Student: How does a helical minibinder grip a surface crowded with arginines and lysines, with hydrophobic patches and exposed backbone between them? The target is a bacterial YbaK/aminoacyl-tRNA synthetase-associated domain-containing protein.

Its sequence is: MDVDRYCPAQRQECHTQTTYCRSATASMSFYKILEVLEQHQIECIVHKHAAVITIEDAEKKASSLVEGLIKTIVFHIKDTAWVLAGIPCHARVDYRKLSAALGVNRRQLRSASPEDVRRVLGFEIGGVGPFPVQDDVQIIFDEGLRFHDRVRCGCGKNTRTLELKFTDLLHVSGGELHPIIRT

The 94-residue starting binder is: MIDDAFDLTEAEERELRRALRRFGREELEDDDDRYHLRRYEGYVAKAIRERDAVLFVETLAFIIDEFGERALRVLRRYFRKVRRRLARSGGSLA

Backbone model:
Amino acid sequence: MDVDRYCPAQRQECHTQTTYCRSATASMSFYKILEVLEQHQIECIVHKHAAVITIEDAEKKASSLVEGLIKTIVFHIKDTAWVLAGIPCHARVDYRKLSAALGVNRRQLRSASPEDVRRVLGFEIGGVGPFPVQDDVQIIFDEGLRFHDRVRCGCGKNTRTLELKFTDLLHVSGGELHPIIRT
Amino acid sequence: MIDDAFDLTEAEERELRRALRRFGREELEDDDDRYHLRRYEGYVAKAIRERDAVLFVETLAFIIDEFGERALRVLRRYFRKVRRRLARSGGSLA
């Protein structure tokens, strides 16, 4: 029985008595991501905004947050792993390049359903970010992103956008850099 | 708004699926693009069968983010037609 009376600095409710602090009522992946950033002492900004579900929606509702925005596209490799492909927000994935980076046949890549993204990966749609929210997640960034100093990305909730140094994101995510966009 | 989309007639549901199929055939040149679009078409069909408005909207959002402006244009045109029908049903000429 956990008797922790105090929550971490992120104010996730730890009850003052004996109740376990980790709440199941919020997006699990958002809080996991915040915990990882805290554990690595990463300086970041969590921007709060109206809910967005597409890049176009973000351009209309939160236009100041589009600079340096990484779009995260979700794939599944059957019986193997989830794939989070981080690319410049106006770019498109090149499926041949991505499959080559992963060492799989390109027909093994399957576009994820939004239902699976919510239920399995714990992301709100519009808040998908390139974070290893579970053990069977592979993260590939487009190599061109290494030329950005600061980037923005989803962090689990579609009302929040994370801003940090790309080098910190690359480190904490465990992602690999490969050419994965269409040119 | 896409949220209004579940006031669709059966004909409008079929028209959406045909519009996406035509988009894949006419606008996407790569068989890989069409392969992935077909996966999303399946999720659209599932959302319609199950009356799952959330899955419906989210799948269209994924299509827009994956395939970009041309997909957005197709969907925007489709929903403009739906909204005009809804306005006529409400007795509005505006």

Tutor: It has to accommodate charge and shape together, here mainly through its second and third helices. Every structure and binding change we discuss is computed, not measured. Each design is made from the incumbent, the best one so far.

Student: Can a design with Asp30Gln, Asp32Ser and Phe62Tyr out-bind the start in the predictions?

Tutor: No, it is predicted to fall far short. Asp32 on helix 2 forms salt bridges with the target's Arg106 and Arg107, which serine loses. Loop position 30 stays marginal, while Tyr62 on helix 3 keeps the phenylalanine's contacts with target Pro114, Val117 and Ile125. Lost charge pairing is a plausible cause, but the edits are not separated.

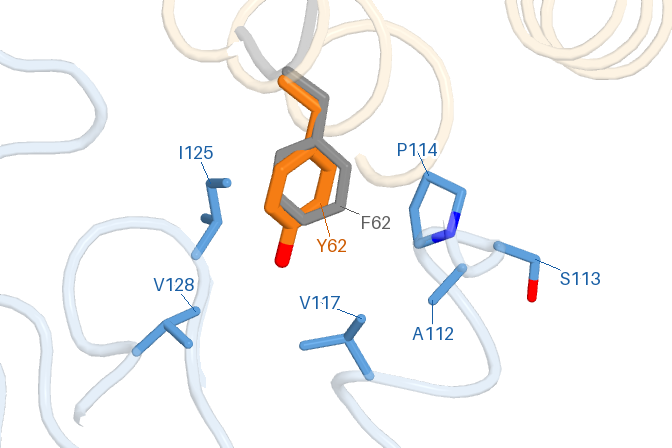
Phe62Tyr, with the old side chain gray, the new one orange and target residues, including Pro114, Val117 and Ile125, blue. Each close-up shows one of several predicted models, with close polar atoms joined by dashes; a bond that most other predictions lack is treated as absent in the text.

Student: Does Glu66Pro reduce the predicted affinity?

Tutor: Yes, it reduces it greatly. Glu66 on helix 3 lies against the target's Tyr95 and hydrogen-bonds to it. Proline keeps the backbone hydrogen bond to target Arg92 but loses Tyr95. Lacking an amide hydrogen, it may also distort the helix, which would fit the loss of packing by the binder's neighbouring Ile64 and Phe67.

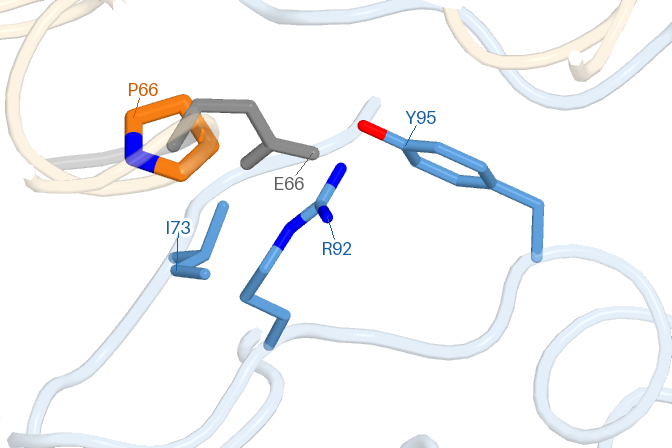
Glu66Pro beside the target's Ile73, Arg92 and Tyr95.

Student: Would you expect His36Tyr to loosen the binder's hold?

Tutor: Yes, the modelled hold loosens sharply. His36 on helix 2 nestles against target Phe75, Tyr95 and Arg110 and hydrogen-bonds to Ser111. Tyrosine bonds to the target's Leu109 backbone instead and gives up Phe75, while binder Tyr43 loses its bond to the Ser111 backbone. The larger ring probably fits this spot poorly.

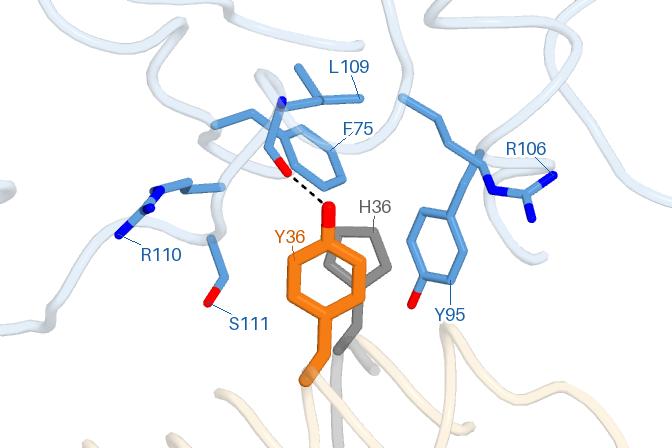
His36Tyr among the target's Phe75, Tyr95, Leu109, Arg110 and Ser111.

Student: Is complex formation favoured or disfavoured by Glu58Asp?

Tutor: Neither; predicted formation is about the same. The shorter acid on helix 3 no longer rests against the target's Arg118, but it retains that salt bridge and the contacts with target Pro114 and Ile125. Either length seems adequate for pairing the charges.

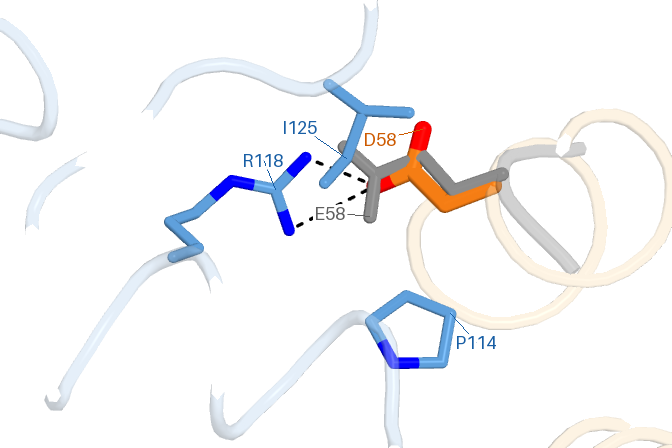
Glu58Asp with the target's Pro114, Arg118 and Ile125.

Student: Can the Arg76Lys design out-bind the incumbent?

Tutor: No, the prediction is a tie. Arg76 on helix 4 pairs with the target's Glu56 but also sits near its positive Lys60. Lysine only grazes Glu56. Perhaps losing an attraction and a repulsion cancels out, or perhaps neither matters much.

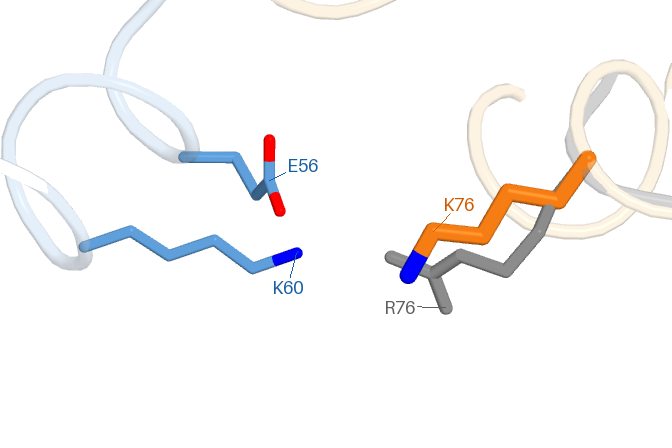
Arg76Lys with the target's Glu56 and Lys60.

Student: Does Arg39His reduce the computed affinity?

Tutor: No, it raises it, and this design becomes the incumbent. Arg39 on helix 2 lies against the target's Arg110, positive beside positive. Histidine keeps that packing and hydrogen-bonds to Arg110 and the target's Ser111 backbone. Binder Tyr35 also gains a bond to the backbone of target Leu109. A compact, mostly neutral ring plausibly replaces repulsion with useful polar contacts.

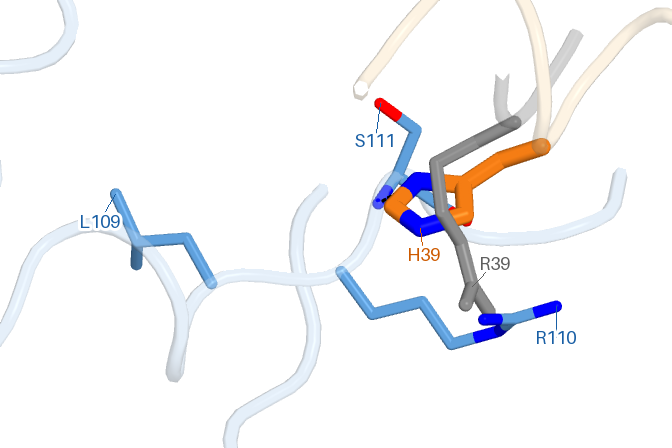
Arg39His beside the target's Leu109, Arg110 and Ser111.

Student: With His39 carried forward, would you expect Ala45Glu to loosen the hold?

Tutor: No, the predicted hold is essentially unchanged. Although position 45 is on helix 2, neither residue makes lasting contact with the target. An extra acid apparently offers little without a partner in reach.

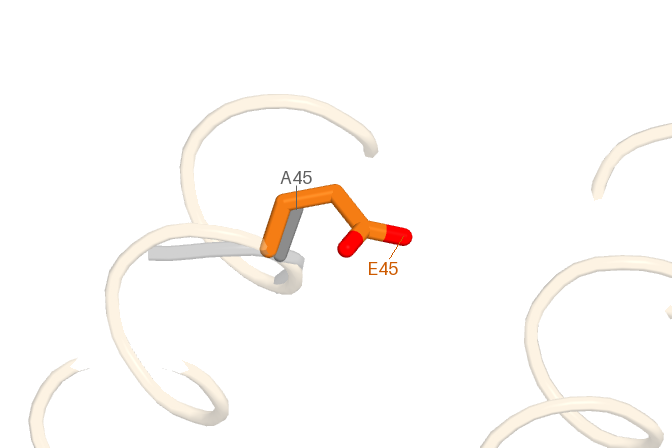
Ala45Glu, with no target residue near enough to be drawn.

Student: Is complex formation favoured or disfavoured by Glu29Asp, Phe62Val and Leu72Ile together?

Tutor: Neither, according to the prediction. Loop residue 29 loses its salt bridge to target Arg182, but binder Asp30 takes it up. Valine keeps only target Ile125 from the phenylalanine's hydrophobic patch, and residue 72 on helix 4 leaves target Glu56. The contacts do not readily explain why thinner packing costs so little.

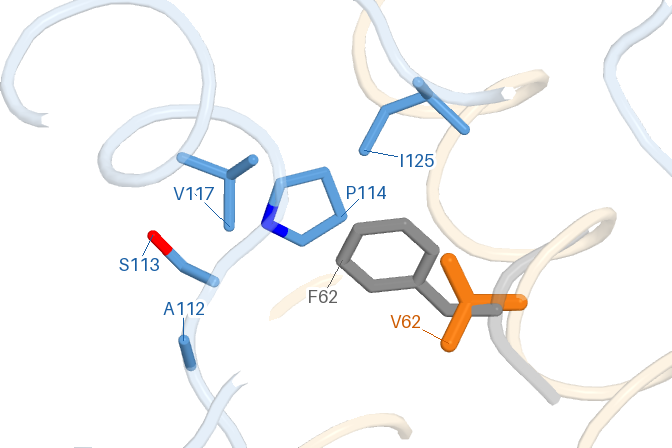
Phe62Val near the target's Pro114, Val117 and Ile125.

Student: Can the Ala94Ser design out-bind the incumbent?

Tutor: No, their computed binding is level. This is the binder's last residue, and neither alanine nor serine settles against the target here, so the added hydroxyl has no steady partner across the interface.

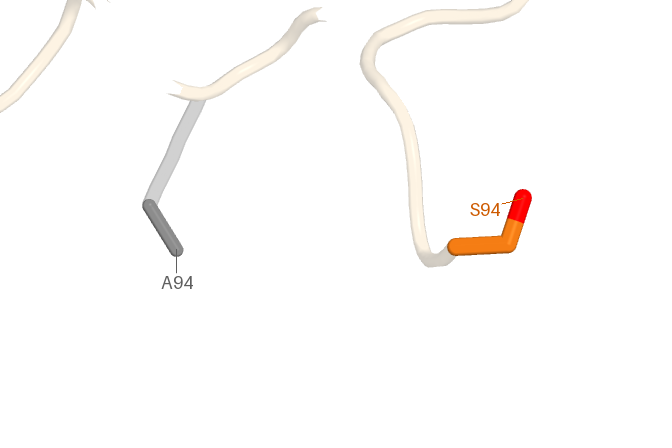
Ala94Ser, with the old binder laid onto the new pose and no target residue close enough to draw.

Student: Do Thr59Lys, Glu66Leu and Arg83Val reduce the predicted affinity?

Tutor: Yes, severely. Beforehand, Thr59 on helix 3 just brushes target Pro114, Glu66 bonds to target Tyr95, and Arg83 on helix 4 has no stable contact. The edited binder cannot be placed reliably, so its contacts are unknown. Leucine's side chain cannot hydrogen-bond, and lysine adds positive charge near a basic surface, but both explanations are conjecture.

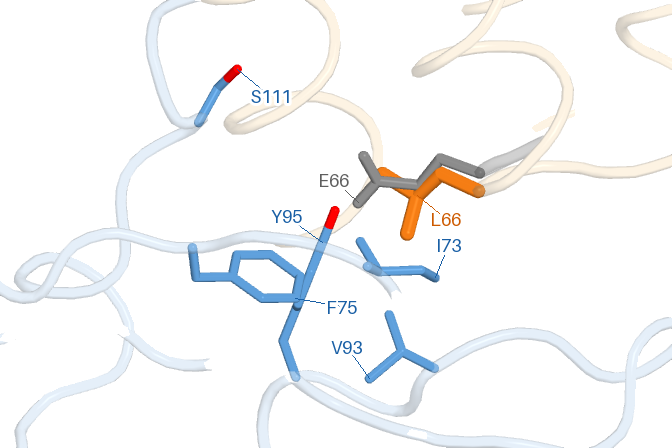
Glu66Leu with the target's Ile73, Phe75 and Tyr95.

Student: Would you expect Asp32Tyr, Tyr35Asp and Tyr43Glu to loosen the hold?

Tutor: Yes, the modelled hold is far weaker. All lie on helix 2. Tyr32 touches target Arg106 but forfeits the salt bridges to Arg96, Arg106 and Arg107. Asp35 loses the tyrosine's bonds to the target backbone at Arg107 and Leu109, and Glu43 loses the one at Ser111. The binder also shifts. No single edit can be blamed, but acids and aromatics seem to need particular places along this helix.

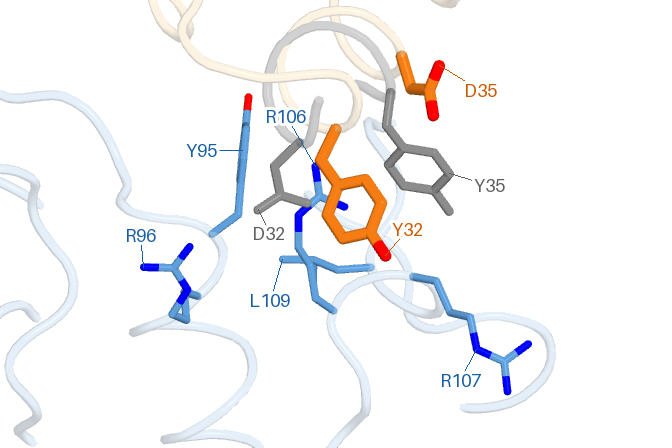
Asp32Tyr and Tyr35Asp with the target's Arg96, Arg106, Arg107 and Leu109.

Student: Is complex formation favoured or disfavoured by Asp4Glu, His39Arg and Phe79Leu?

Tutor: Neither; it is predicted to be much the same. Loop position 4 stays out of contact. Arg39 loses the histidine's hydrogen bonds and again crowds target Arg110 with like charge, while Leu79 on helix 4 gains contact with target Ile53. That packing may compensate, or histidine's advantage may depend on its surroundings. The incumbent keeps His39.

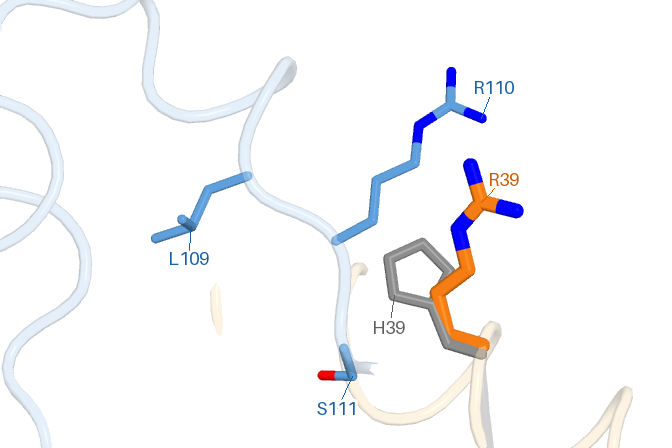
His39Arg beside the target's Leu109, Arg110 and Ser111.

Student: Can the Ser92Asp design out-bind the incumbent?

Tutor: No, it ties in the prediction. Position 92 lies in the binder's tail and has no persistent target contact before or after. Again, added negative charge alone seems insufficient.

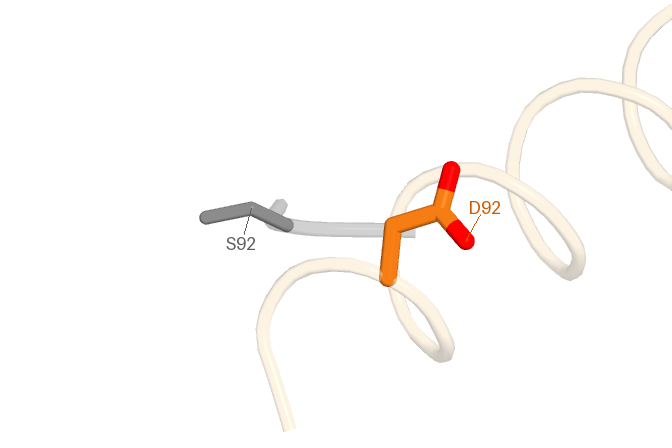
Ser92Asp, with the old binder overlaid on the new pose and no target residue within drawing range.

Student: Do Asp4Ile, Glu58Ile and Glu66Leu reduce the computed affinity?

Tutor: Yes, they reduce it. Position 4 still makes no steady contact. Ile58 keeps target Pro114 and Ile125 but loses the Arg118 salt bridge, and Leu66 touches target Tyr95 without hydrogen-bonding to it. The binder shifts, and its Asp32 and Tyr35 let go of target Arg107. Packing alone may be a poor substitute for these polar contacts, though each edit's share is unknown.

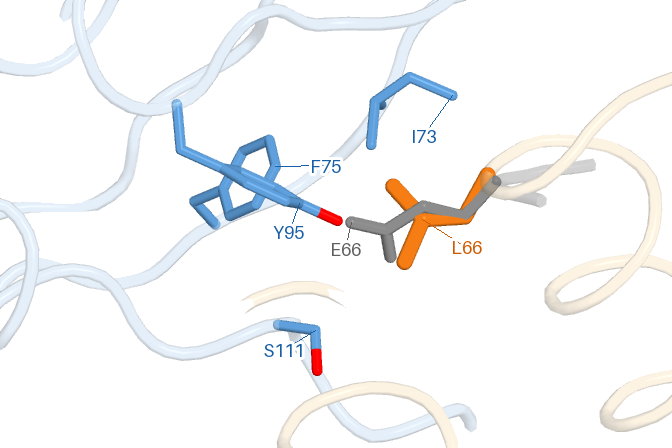
Glu66Leu among the target's Ile73, Phe75, Tyr95 and Ser111.

Student: Would you expect Asp4Glu alone to loosen the hold?

Tutor: No, the expected hold stays about the same. Neither acid engages the target steadily from this loop. That suggests this edit was also a bystander when it accompanied His39Arg and Phe79Leu.

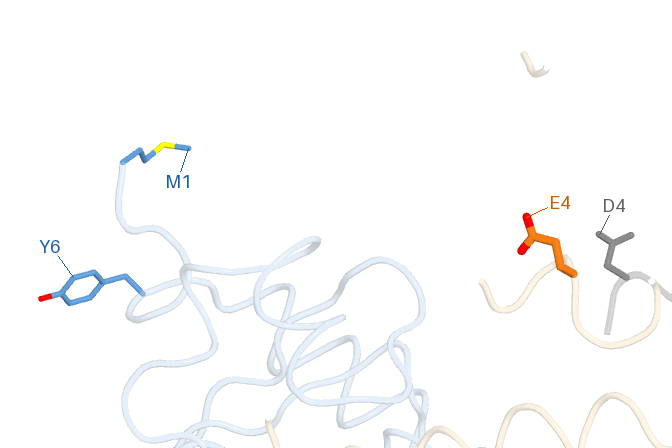
Asp4Glu with the target's Met1 and Tyr6.

Student: Is complex formation favoured or disfavoured by Glu66His, Arg77Pro and Ala94Ser?

Tutor: Favoured, in the prediction, and this becomes the incumbent. His66 preserves the hydrogen bonds to target Arg92 and Tyr95 and adds packing against Phe75. Position 77 on helix 4 stays out of contact, while Ser94 now makes a backbone hydrogen bond with target Lys61. A polar ring plausibly suits the aromatic patch, and Ala94Ser alone made no difference, but histidine's contribution is not isolated. Proline might also reshape helix 4 and reposition the tail.

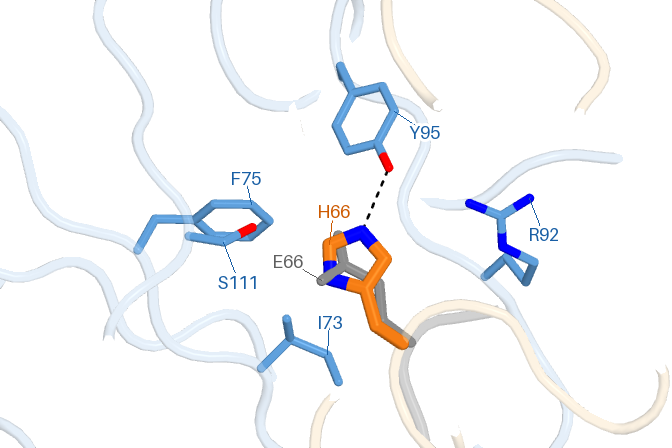
Glu66His with the target's Phe75, Arg92 and Tyr95.

Student: Which design is best overall?

Tutor: This incumbent, carrying Arg39His, Glu66His, Arg77Pro and Ala94Ser. It is predicted to bind better than the start, with a confidently modelled interface.

Its sequence is: MIDDAFDLTEAEERELRRALRRFGREELEDDDDRYHLRHYEGYVAKAIRERDAVLFVETLAFIIDHFGERALRVLRPYFRKVRRRLARSGGSLS

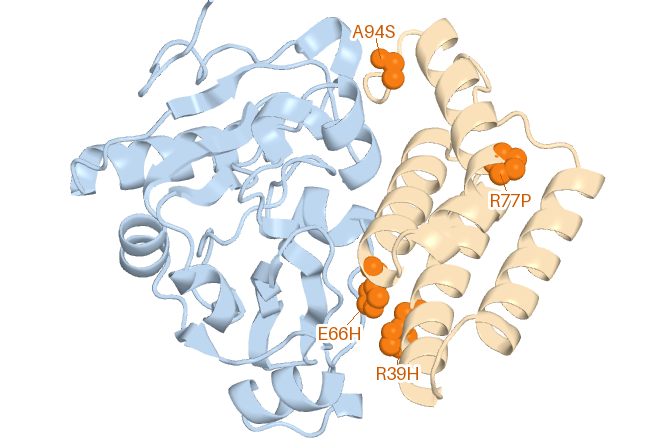
The whole final complex, with the target pale blue, the binder pale orange and side chains that differ from the start as orange spheres.

Student: So what does this target want from a binder?

Tutor: On helix 2, the predictions favour acids that directly meet arginines: Asp32 at target Arg106 and Arg107, and Asp33, never varied, at target Arg92 and Arg182. Next come polar rings, Tyr35, His36, His39 and Tyr43, along the target's stretch from Arg107 to Ser113. Single edits support histidine over tyrosine at 36 and over arginine at 39, although arginine ties in one combination.

On helix 3, they favour an acid of either length at 58, facing target Arg118, and a side chain at 66 that can hydrogen-bond to target Tyr95, such as histidine or glutamate. Phe62 covers the hydrophobic patch around target Ile125, with valine tolerated alongside other edits.

They disfavour proline at 66 and tyrosine at 36, along with combinations that remove the acid at 32 or make 58 and 66 purely hydrophobic. Acids added away from a partner bring no predicted gain, so on this basic surface, placement appears to matter more than overall charge.